Target, a DUF493 domain-containing protein from a Flavobacteriales bacterium (possibly one domain of it): MDKYKGLKEKLSKQEFPCKYMFKFIITQAKLVELNPYFKDAQIKTKPSSKGTYISFTAVVIAVSADEIIERYKSLSHIEGLISL
Starting binder, an 82-residue minibinder: SEEEEEEAIDAMMELFEFAEDELERQVKERRKNGEDVDKDEIEKYFDKVGKKIKKEMKKKGFPDVEAPIEKMKEALIRKFAQ

Here is the predicted structure of the unmutated complex.
């Protein structure tokens, strides 16, 4: 079962290059693991009231659907990362 | 709209934080009494929070939050279950 099937179908309708928005919820402690994956992106973060969680938005210019899918795959090892 | 989506995400994040704080408090209280908290108890508690999240997200026009809720439940089980 390909867990990226739905995303692949959505992206098959997209023209490239395009802006793509990654959105995550992650803990403050795990933010350091996420940042290196988005050095080339426009990043916005917003903490929860007590700072336990951070909403993380990264806008990239993606050149292909494969680039987006591979980015999600490369992040799959980060425990506690919630993709939106 | 993008603003409505951000508000919905913020609300969900606040509910996740509230649930973690409350669960931490309950777990500490149980452990003071020599008791442990297992996976099923955490699931039961967070399923109630998940229902609240789904209801609030539906009001904001964002009903598809099942995956984030399940990921948070797994994280809380990993953190607190004995």
């Amino acid at each position: 079962m390909d867990k990226y099937k739905g995303l692949k179908e959505k992206l098959s309708k997209q023209e490239f290059p395009c802006k793509y928005m990654f959105k995550f919820i992650i803990t403050q402690a795990k933010l350091v693991e996420l940042n290196p994956y988005f050095k080339d992106a426009q990043i916005k973060t917003k903490p929860s009231s007590k700072g336990t969680y951070i909403s993380f938005t990264a806008v990239v210019i993606a050149v292909s659907a494969d680039e987006i899918i591979e980015r999600y795959k490369s992040l799959s090892h980060i425990e506690g990362l919630i993709s939106l | 709209s993008e603003e409505e989506e951000e508000e919905a995400i913020d609300a969900m994040m606040e509910l996740f934080e509230f649930a973690e704080d409350e669960l931490e408090r309950q777990v500490k209280e149980r452990r003071k009494n020599g008791e442990d908290v297992d996976k099923d108890e955490i699931e039961k508690y967070f399923d109630k929070v998940g229902k609240k999240i789904k209801k609030e997200m539906k009001k904001k026009g964002f009903p598809d939050v099942e995956a984030p809720i399940e990921k948070m439940k797994e994280a809380l089980i990993r953190k607190f279950a004995q």

The site on the target was a strand surface bearing Lys19, Met21, Lys23, Ile25, Lys44 and Lys46, bordered by the loop Ser48 to Tyr53 and by a tail with Glu79, Ile82 and Leu84. The binder met it with two helices. Acidic residues on helix 1 faced the target's lysines and loop, while helix 3 covered the tail. Nothing here was measured in a lab: the structures were computed, and each effect was called from a structure prediction model's own score for the interface.

### Design 1: positions 5, 17 and 21

After glutamate 5 to leucine, glutamate 17 to glutamine and aspartate 21 to valine, the binder was predicted to hold the target far more loosely than the starting design, which stayed the current lead. In that lead, Glu5 and Asp21 formed salt bridges with the target's Lys23 and Lys50, and Glu17 hydrogen-bonded along the loop from Ser48 to Thr52. All three substitutions removed a negative charge facing a lysine-rich surface, a likely reason for the drop. The model settled on no reliable pose, so the new contacts could not be read or the blame divided.

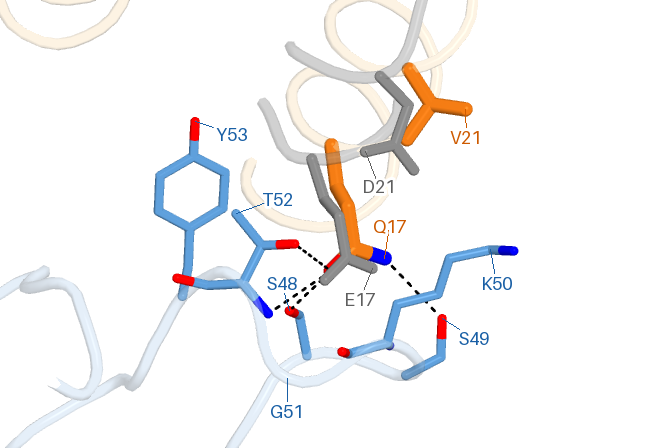
Glutamate 17 to glutamine and aspartate 21 to valine near the target's Ser48 to Tyr53, with old side chains gray, new ones orange and target residues blue. Throughout, dashed lines are the polar contacts of just the one model drawn; the text follows the consensus of the predictions, so the two can differ.

### Design 2: position 20

Introduced into this binder, glutamate 20 to aspartate was a predicted improvement for binding, and it became the current lead. Glu20, on helix 1, had hydrogen-bonded to the target's Tyr53. Asp20 kept that bond and also packed against the ring, while the neighboring Glu17 gained packing on Ser48. The shorter acid probably fitted beside the tyrosine better without giving up its polar contact.

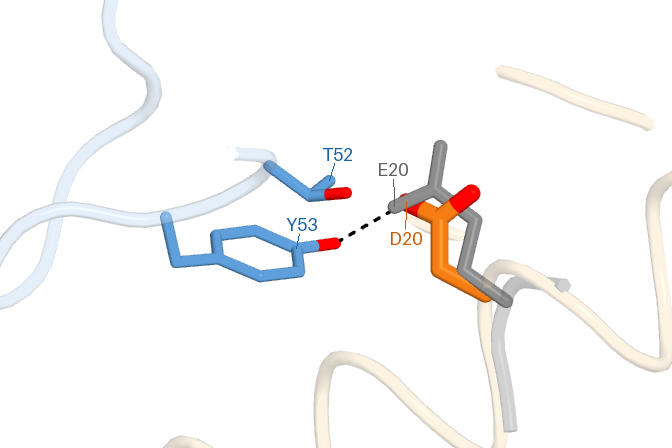
Glutamate 20 to aspartate beside the target's Thr52 and Tyr53.

### Design 3: position 77

Looked at isoleucine 77 to alanine today. Predicted call: no real change in binding, so the lead stood. This helix 3 residue had no steady contact with the target before the substitution and none after it. With nothing at the interface to lose, trimming the side chain plausibly mattered little.

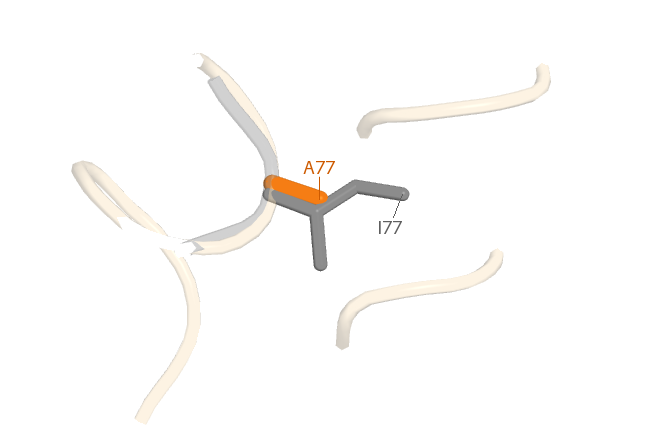
Isoleucine 77 to alanine, with no target residue close enough to be drawn.

### Design 4: position 14

For the glutamate 14 to aspartate variant, binding was expected to be about on par with the current lead's, which was kept. Glu14 had packed on the target's Ser48 and Ser49 and hydrogen-bonded to Ser49, both to its side chain and to its backbone. Asp14 kept the hydrogen bonds but lost the packing, and Met72 on helix 3 let go of Tyr53. Retaining the acid's polar contacts may have offset those losses.

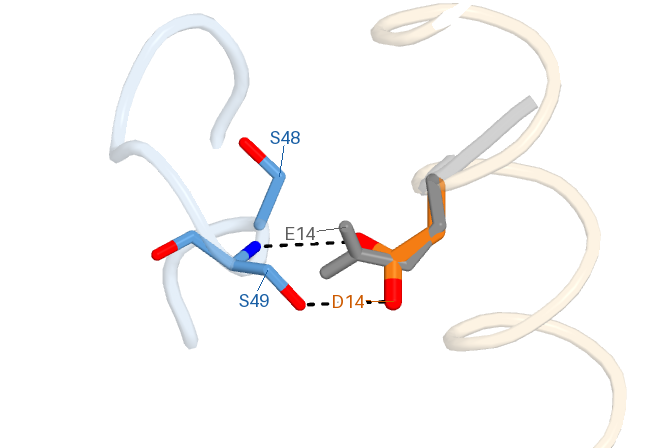
Glutamate 14 to aspartate at the target's Ser48 and Ser49.

### Design 5: position 13

In the methionine 13 to phenylalanine variant, the binder's predicted hold on the target was far weaker, and the lead did not change. Met13 sat mid-helix 1 against Ile25, Ser48, Tyr53, Ile54 and Ser55 of the target. Phe13 touched all of these and Pro47 as well, yet Glu14 lost its packing on Ser48 and Ser49, and Met72 its packing on Tyr53. The bulkier ring may have crowded its neighbors, though the contacts alone don't account for so large a fall.

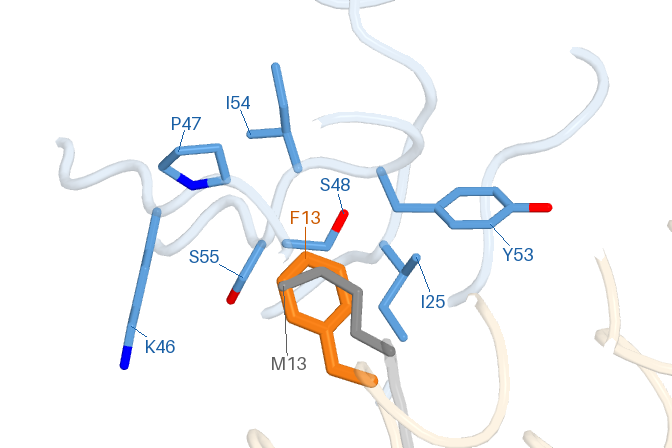
Methionine 13 to phenylalanine among the target's Ile25, Lys46, Pro47, Ser48, Tyr53, Ile54 and Ser55.

### Design 6: position 14

After glutamate 14 to serine, the binder was predicted to hold on about as tightly as the current lead, which remained in place. Ser14 made no steady contact with the target, so Glu14's packing and hydrogen bonds at Ser48 and Ser49 were gone. Glu17, one turn along, picked up a hydrogen bond to Ser49, which may have partly made up for them.

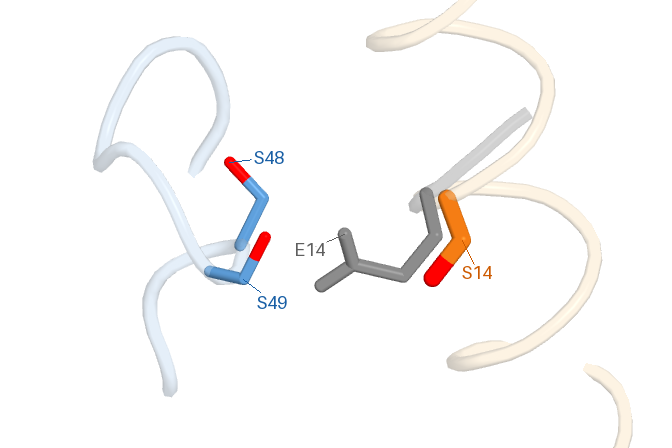
Glutamate 14 to serine near the target's Ser48 and Ser49.

### Design 7: positions 6, 17 and 20

Introduced into this binder, glutamate 6 to glutamine, glutamate 17 to asparagine and aspartate 20 to tyrosine were together a large predicted setback for binding, and none was carried forward. In the lead, Glu6 paired with the target's Lys44, Glu17 held the Ser48 to Thr52 loop, and Asp20 bonded to Tyr53. Each substitution took away an acid, which probably suited this basic site poorly. No trustworthy pose came back, so the three effects could not be separated.

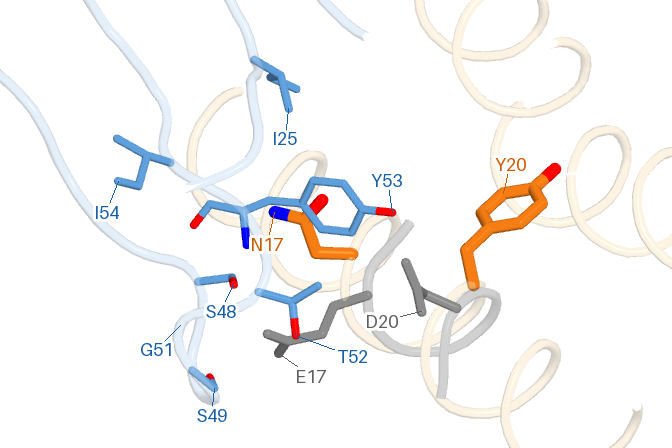
Glutamate 17 to asparagine and aspartate 20 to tyrosine, laid onto the earlier design's pose, near the target's Ile25, Ser48, Ser49, Gly51, Thr52, Tyr53 and Ile54.

### Design 8: position 17

Looked at glutamate 17 to aspartate today. Predicted call: weaker binding, so Glu17 stayed in the lead. Asp17 kept its hydrogen bonds to the target's Ser48 and Thr52 side chains and to the backbone of Lys50. It lost those to the backbone of Ser49, Gly51 and Thr52, along with packing on Thr52 and Tyr53. The charge was unchanged, so the shorter reach was the likely problem.

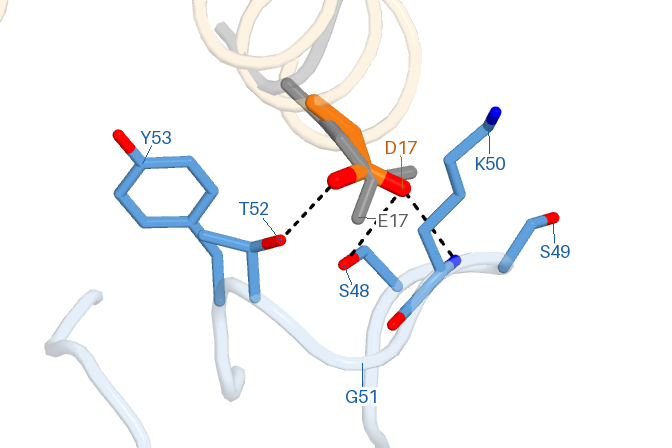
Glutamate 17 to aspartate along the target's loop from Ser48 to Tyr53.

### Design 9: positions 5, 13 and 78

For the variant with glutamate 5 to lysine, methionine 13 to isoleucine and arginine 78 to serine, binding was expected to be about equal to the lead's, and the lead was kept. Lys5 lost its contact with the target's Lys23, a residue of like charge. Ile13 kept Ile25, Ser48 and Ser55 but not Tyr53 or Ile54, and Ser78 gave up the salt bridge to Glu79. Meanwhile, Glu6 gained a salt bridge with Lys23 and Met12 gained packing on Leu84. Those gains may have balanced the losses, but no single substitution could be judged.

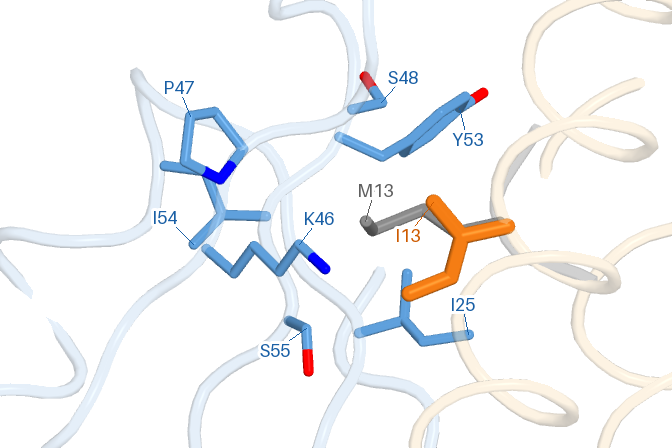
Methionine 13 to isoleucine among the target's Ile25, Lys46, Pro47, Ser48, Tyr53, Ile54 and Ser55.

### Design 10: position 78

In the arginine 78 to tyrosine variant, the binder's predicted hold on the target was essentially unchanged, and the lead stood. Arg78, on helix 3, had made a salt bridge with the target's Glu79; Tyr78 only grazed that residue. This charge pair at the edge of the site apparently contributed little to the prediction.

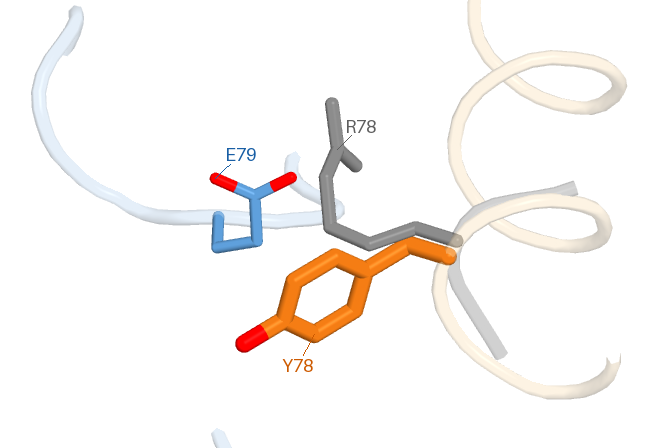
Arginine 78 to tyrosine beside the target's Glu79.

### Design 11: position 13

After methionine 13 to alanine, the binder was predicted to hold on more tightly than the current lead, and it took over as lead with Asp20 retained. Ala13 touched only Ile25 of the target, giving up Ser48, Tyr53, Ile54 and Ser55. Elsewhere on helix 1, Glu2 gained a salt bridge with Lys19 and packing on Met21, and Glu6 packed on Lys44, while Glu5 lost its packing on Lys23. The smaller side chain may have let the helix settle better on the strands.

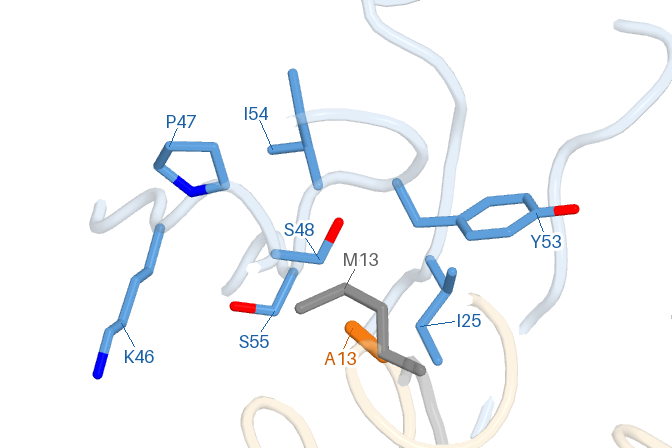
Methionine 13 to alanine among the target's Ile25, Lys46, Pro47, Ser48, Tyr53, Ile54 and Ser55.

### Design 12: position 14

Introduced into this newer lead, glutamate 14 to aspartate was a predicted neutral change for binding, and Glu14 was kept. Asp14 held its hydrogen bonds to the target's Ser49 and its packing on Ser48, losing only the packing on Ser49. Asp21 also lost its packing on Lys50. As before, keeping the acid seemed to matter more than its length, though serine had also been tolerated here.

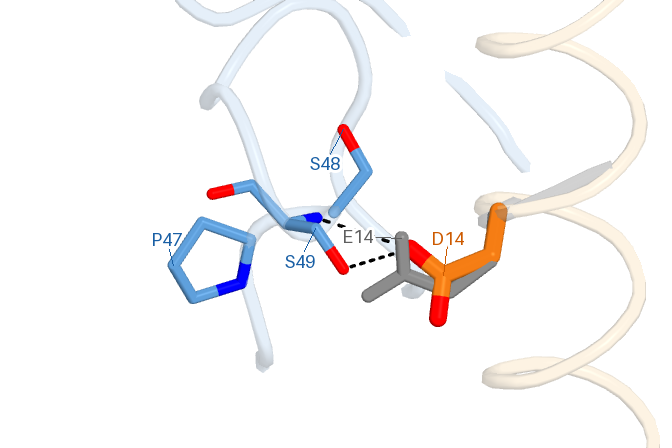
Glutamate 14 to aspartate near the target's Pro47, Ser48 and Ser49.

### Design 13: positions 9, 10 and 21

Looked at isoleucine 9 to arginine, aspartate 10 to glutamate and aspartate 21 to glutamate today. Predicted call: weaker binding, so the lead was unchanged. The binder shifted to a different pose. Ile9 had packed on the target's Lys23, Ser55 and Leu84, but Arg9 made no steady contact. Glu10 merely brushed Lys50, where Asp10 had packed on Lys46 and bonded to Ser55, and Glu21 now paired with Lys46 instead of Lys50. A positive charge at position 9 probably sat badly near Lys23, but the three substitutions were not tested apart.

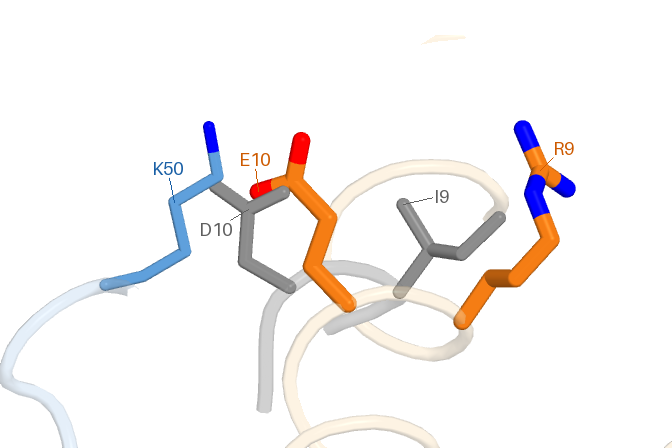
Isoleucine 9 to arginine and aspartate 10 to glutamate, with the old binder laid onto the new pose, near the target's Lys50.

### Design 14: positions 6, 9 and 16

For the variant with glutamate 6 to isoleucine, isoleucine 9 to threonine and phenylalanine 16 to tyrosine, binding was expected to be stronger than the lead's, and all three were carried forward. Ile6 gave up the salt bridge with the target's Lys44 but packed on Met21, Lys44 and Thr57. Thr9 kept Ser55 and Leu84, exchanging Lys23 for Thr57. Tyr16 kept Ile25, Tyr53 and Ile82. Ala13 also gained packing on Ser55, and Asp10's backbone gained a hydrogen bond to it, while Met12, Lys71 and Met72 each lost a contact. Added nonpolar packing at position 6 may have helped, but the credit belongs to the set.

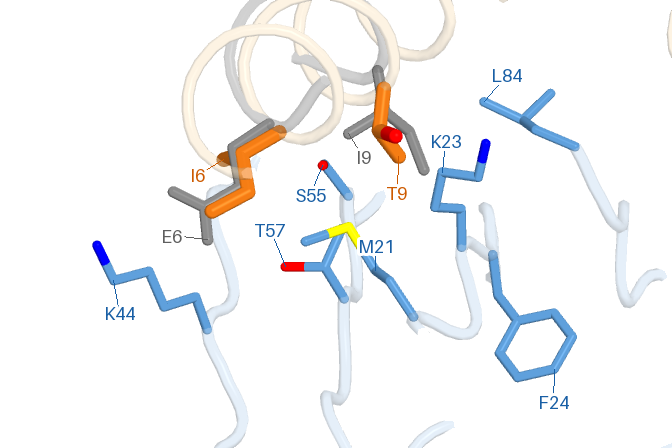
Isoleucine 9 to threonine and glutamate 6 to isoleucine near the target's Met21, Lys23, Phe24, Lys44, Ser55, Thr57 and Leu84.

### Design 15: positions 2, 14 and 72

In the variant with glutamate 2 to tryptophan, glutamate 14 to threonine and methionine 72 to tyrosine, the binder's predicted hold on the target was far weaker, and the lead stayed. Trp2 packed on the target's Met21 and Val59 but lost the salt bridge with Lys19. Thr14 kept only a faint touch on Ser48, without Glu14's hydrogen bonds. Tyr72 added Tyr53 to its packing on Ile82, while Glu17 lost its own packing on Tyr53. The lost polar contacts may have contributed, but this set could not say which change weighed most.

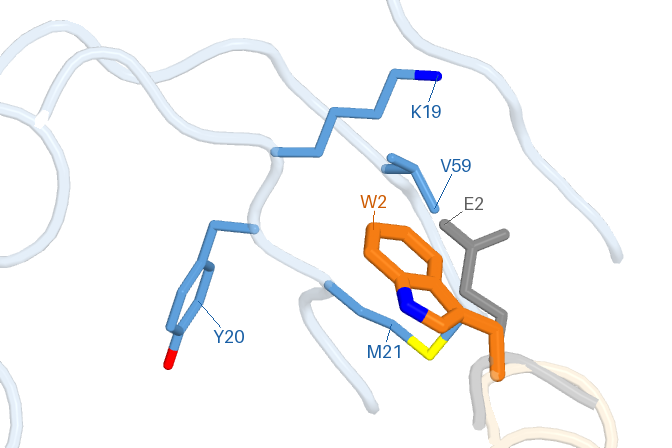
Glutamate 2 to tryptophan near the target's Lys19, Tyr20, Met21 and Val59.

### Design 16: position 72

After methionine 72 to tyrosine alone, the binder was predicted to hold on far more loosely than the current lead, which was kept. Tyr72 again packed on the target's Tyr53 and Ile82, and again Glu17 lost its packing on Tyr53. Glu5 and Met12 even gained contacts, with Lys23 and Ile25. The larger aromatic may have disturbed Glu17's place at Tyr53, though the contacts don't fully explain the size of the drop. This substitution was enough by itself for a large predicted loss, leaving the parts played by Trp2 and Thr14 in the previous design open.

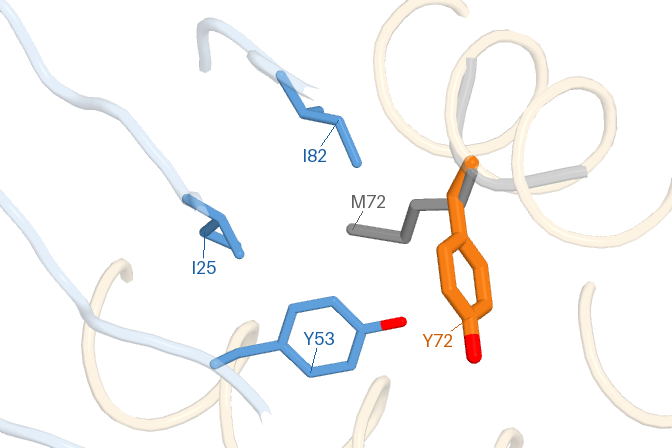
Methionine 72 to tyrosine near the target's Ile25, Tyr53 and Ile82.

### Where the lead ended

The best design overall was the one from design 14, carrying Ile6, Thr9, Ala13, Tyr16 and Asp20. It was predicted to bind far better than the starting binder.

Final binder: SEEEEIEATDAMAELYEFADDELERQVKERRKNGEDVDKDEIEKYFDKVGKKIKKEMKKKGFPDVEAPIEKMKEALIRKFAQ

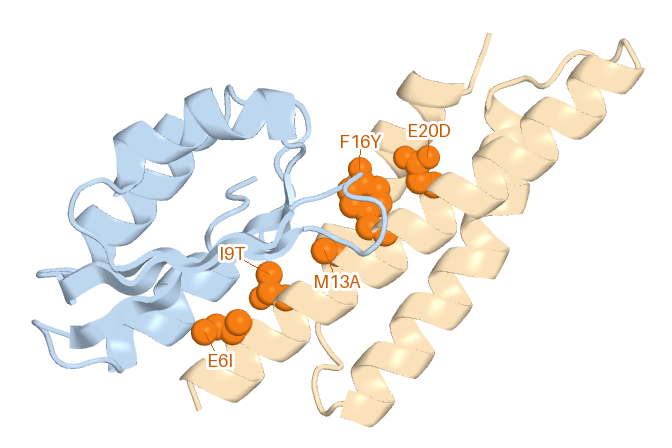
The whole final complex, target pale blue and binder pale orange, with the side chains that differ from the start as orange spheres.

### What this target wants from a binder

The predictions favor an acidic helix 1 against the target's lysines and its Ser48 to Tyr53 loop. Position 17 is the clearest case: glutamate spans the loop, and even aspartate was predicted weaker. Position 20 favors aspartate beside Tyr53. Aspartate at 10 and 21 is worth keeping, although the alternatives there were tried only in combinations.

Where the helix crosses the strands, size matters. Position 13 favors alanine over methionine, and phenylalanine is best avoided. Isoleucine at 6, threonine at 9 and tyrosine at 16 work as a set, their separate shares unknown. On helix 3, position 72 favors methionine against Ile82, not tyrosine.

Positions 14 and 78 look forgiving: aspartate or serine at 14 and tyrosine at 78 changed little. Position 77 makes no contact and is freer still. The broader caution is against stripping several acids from helix 1 at once, and against assuming that more contacts mean a better prediction: Phe13 and Tyr72 both added contacts and still ranked far lower.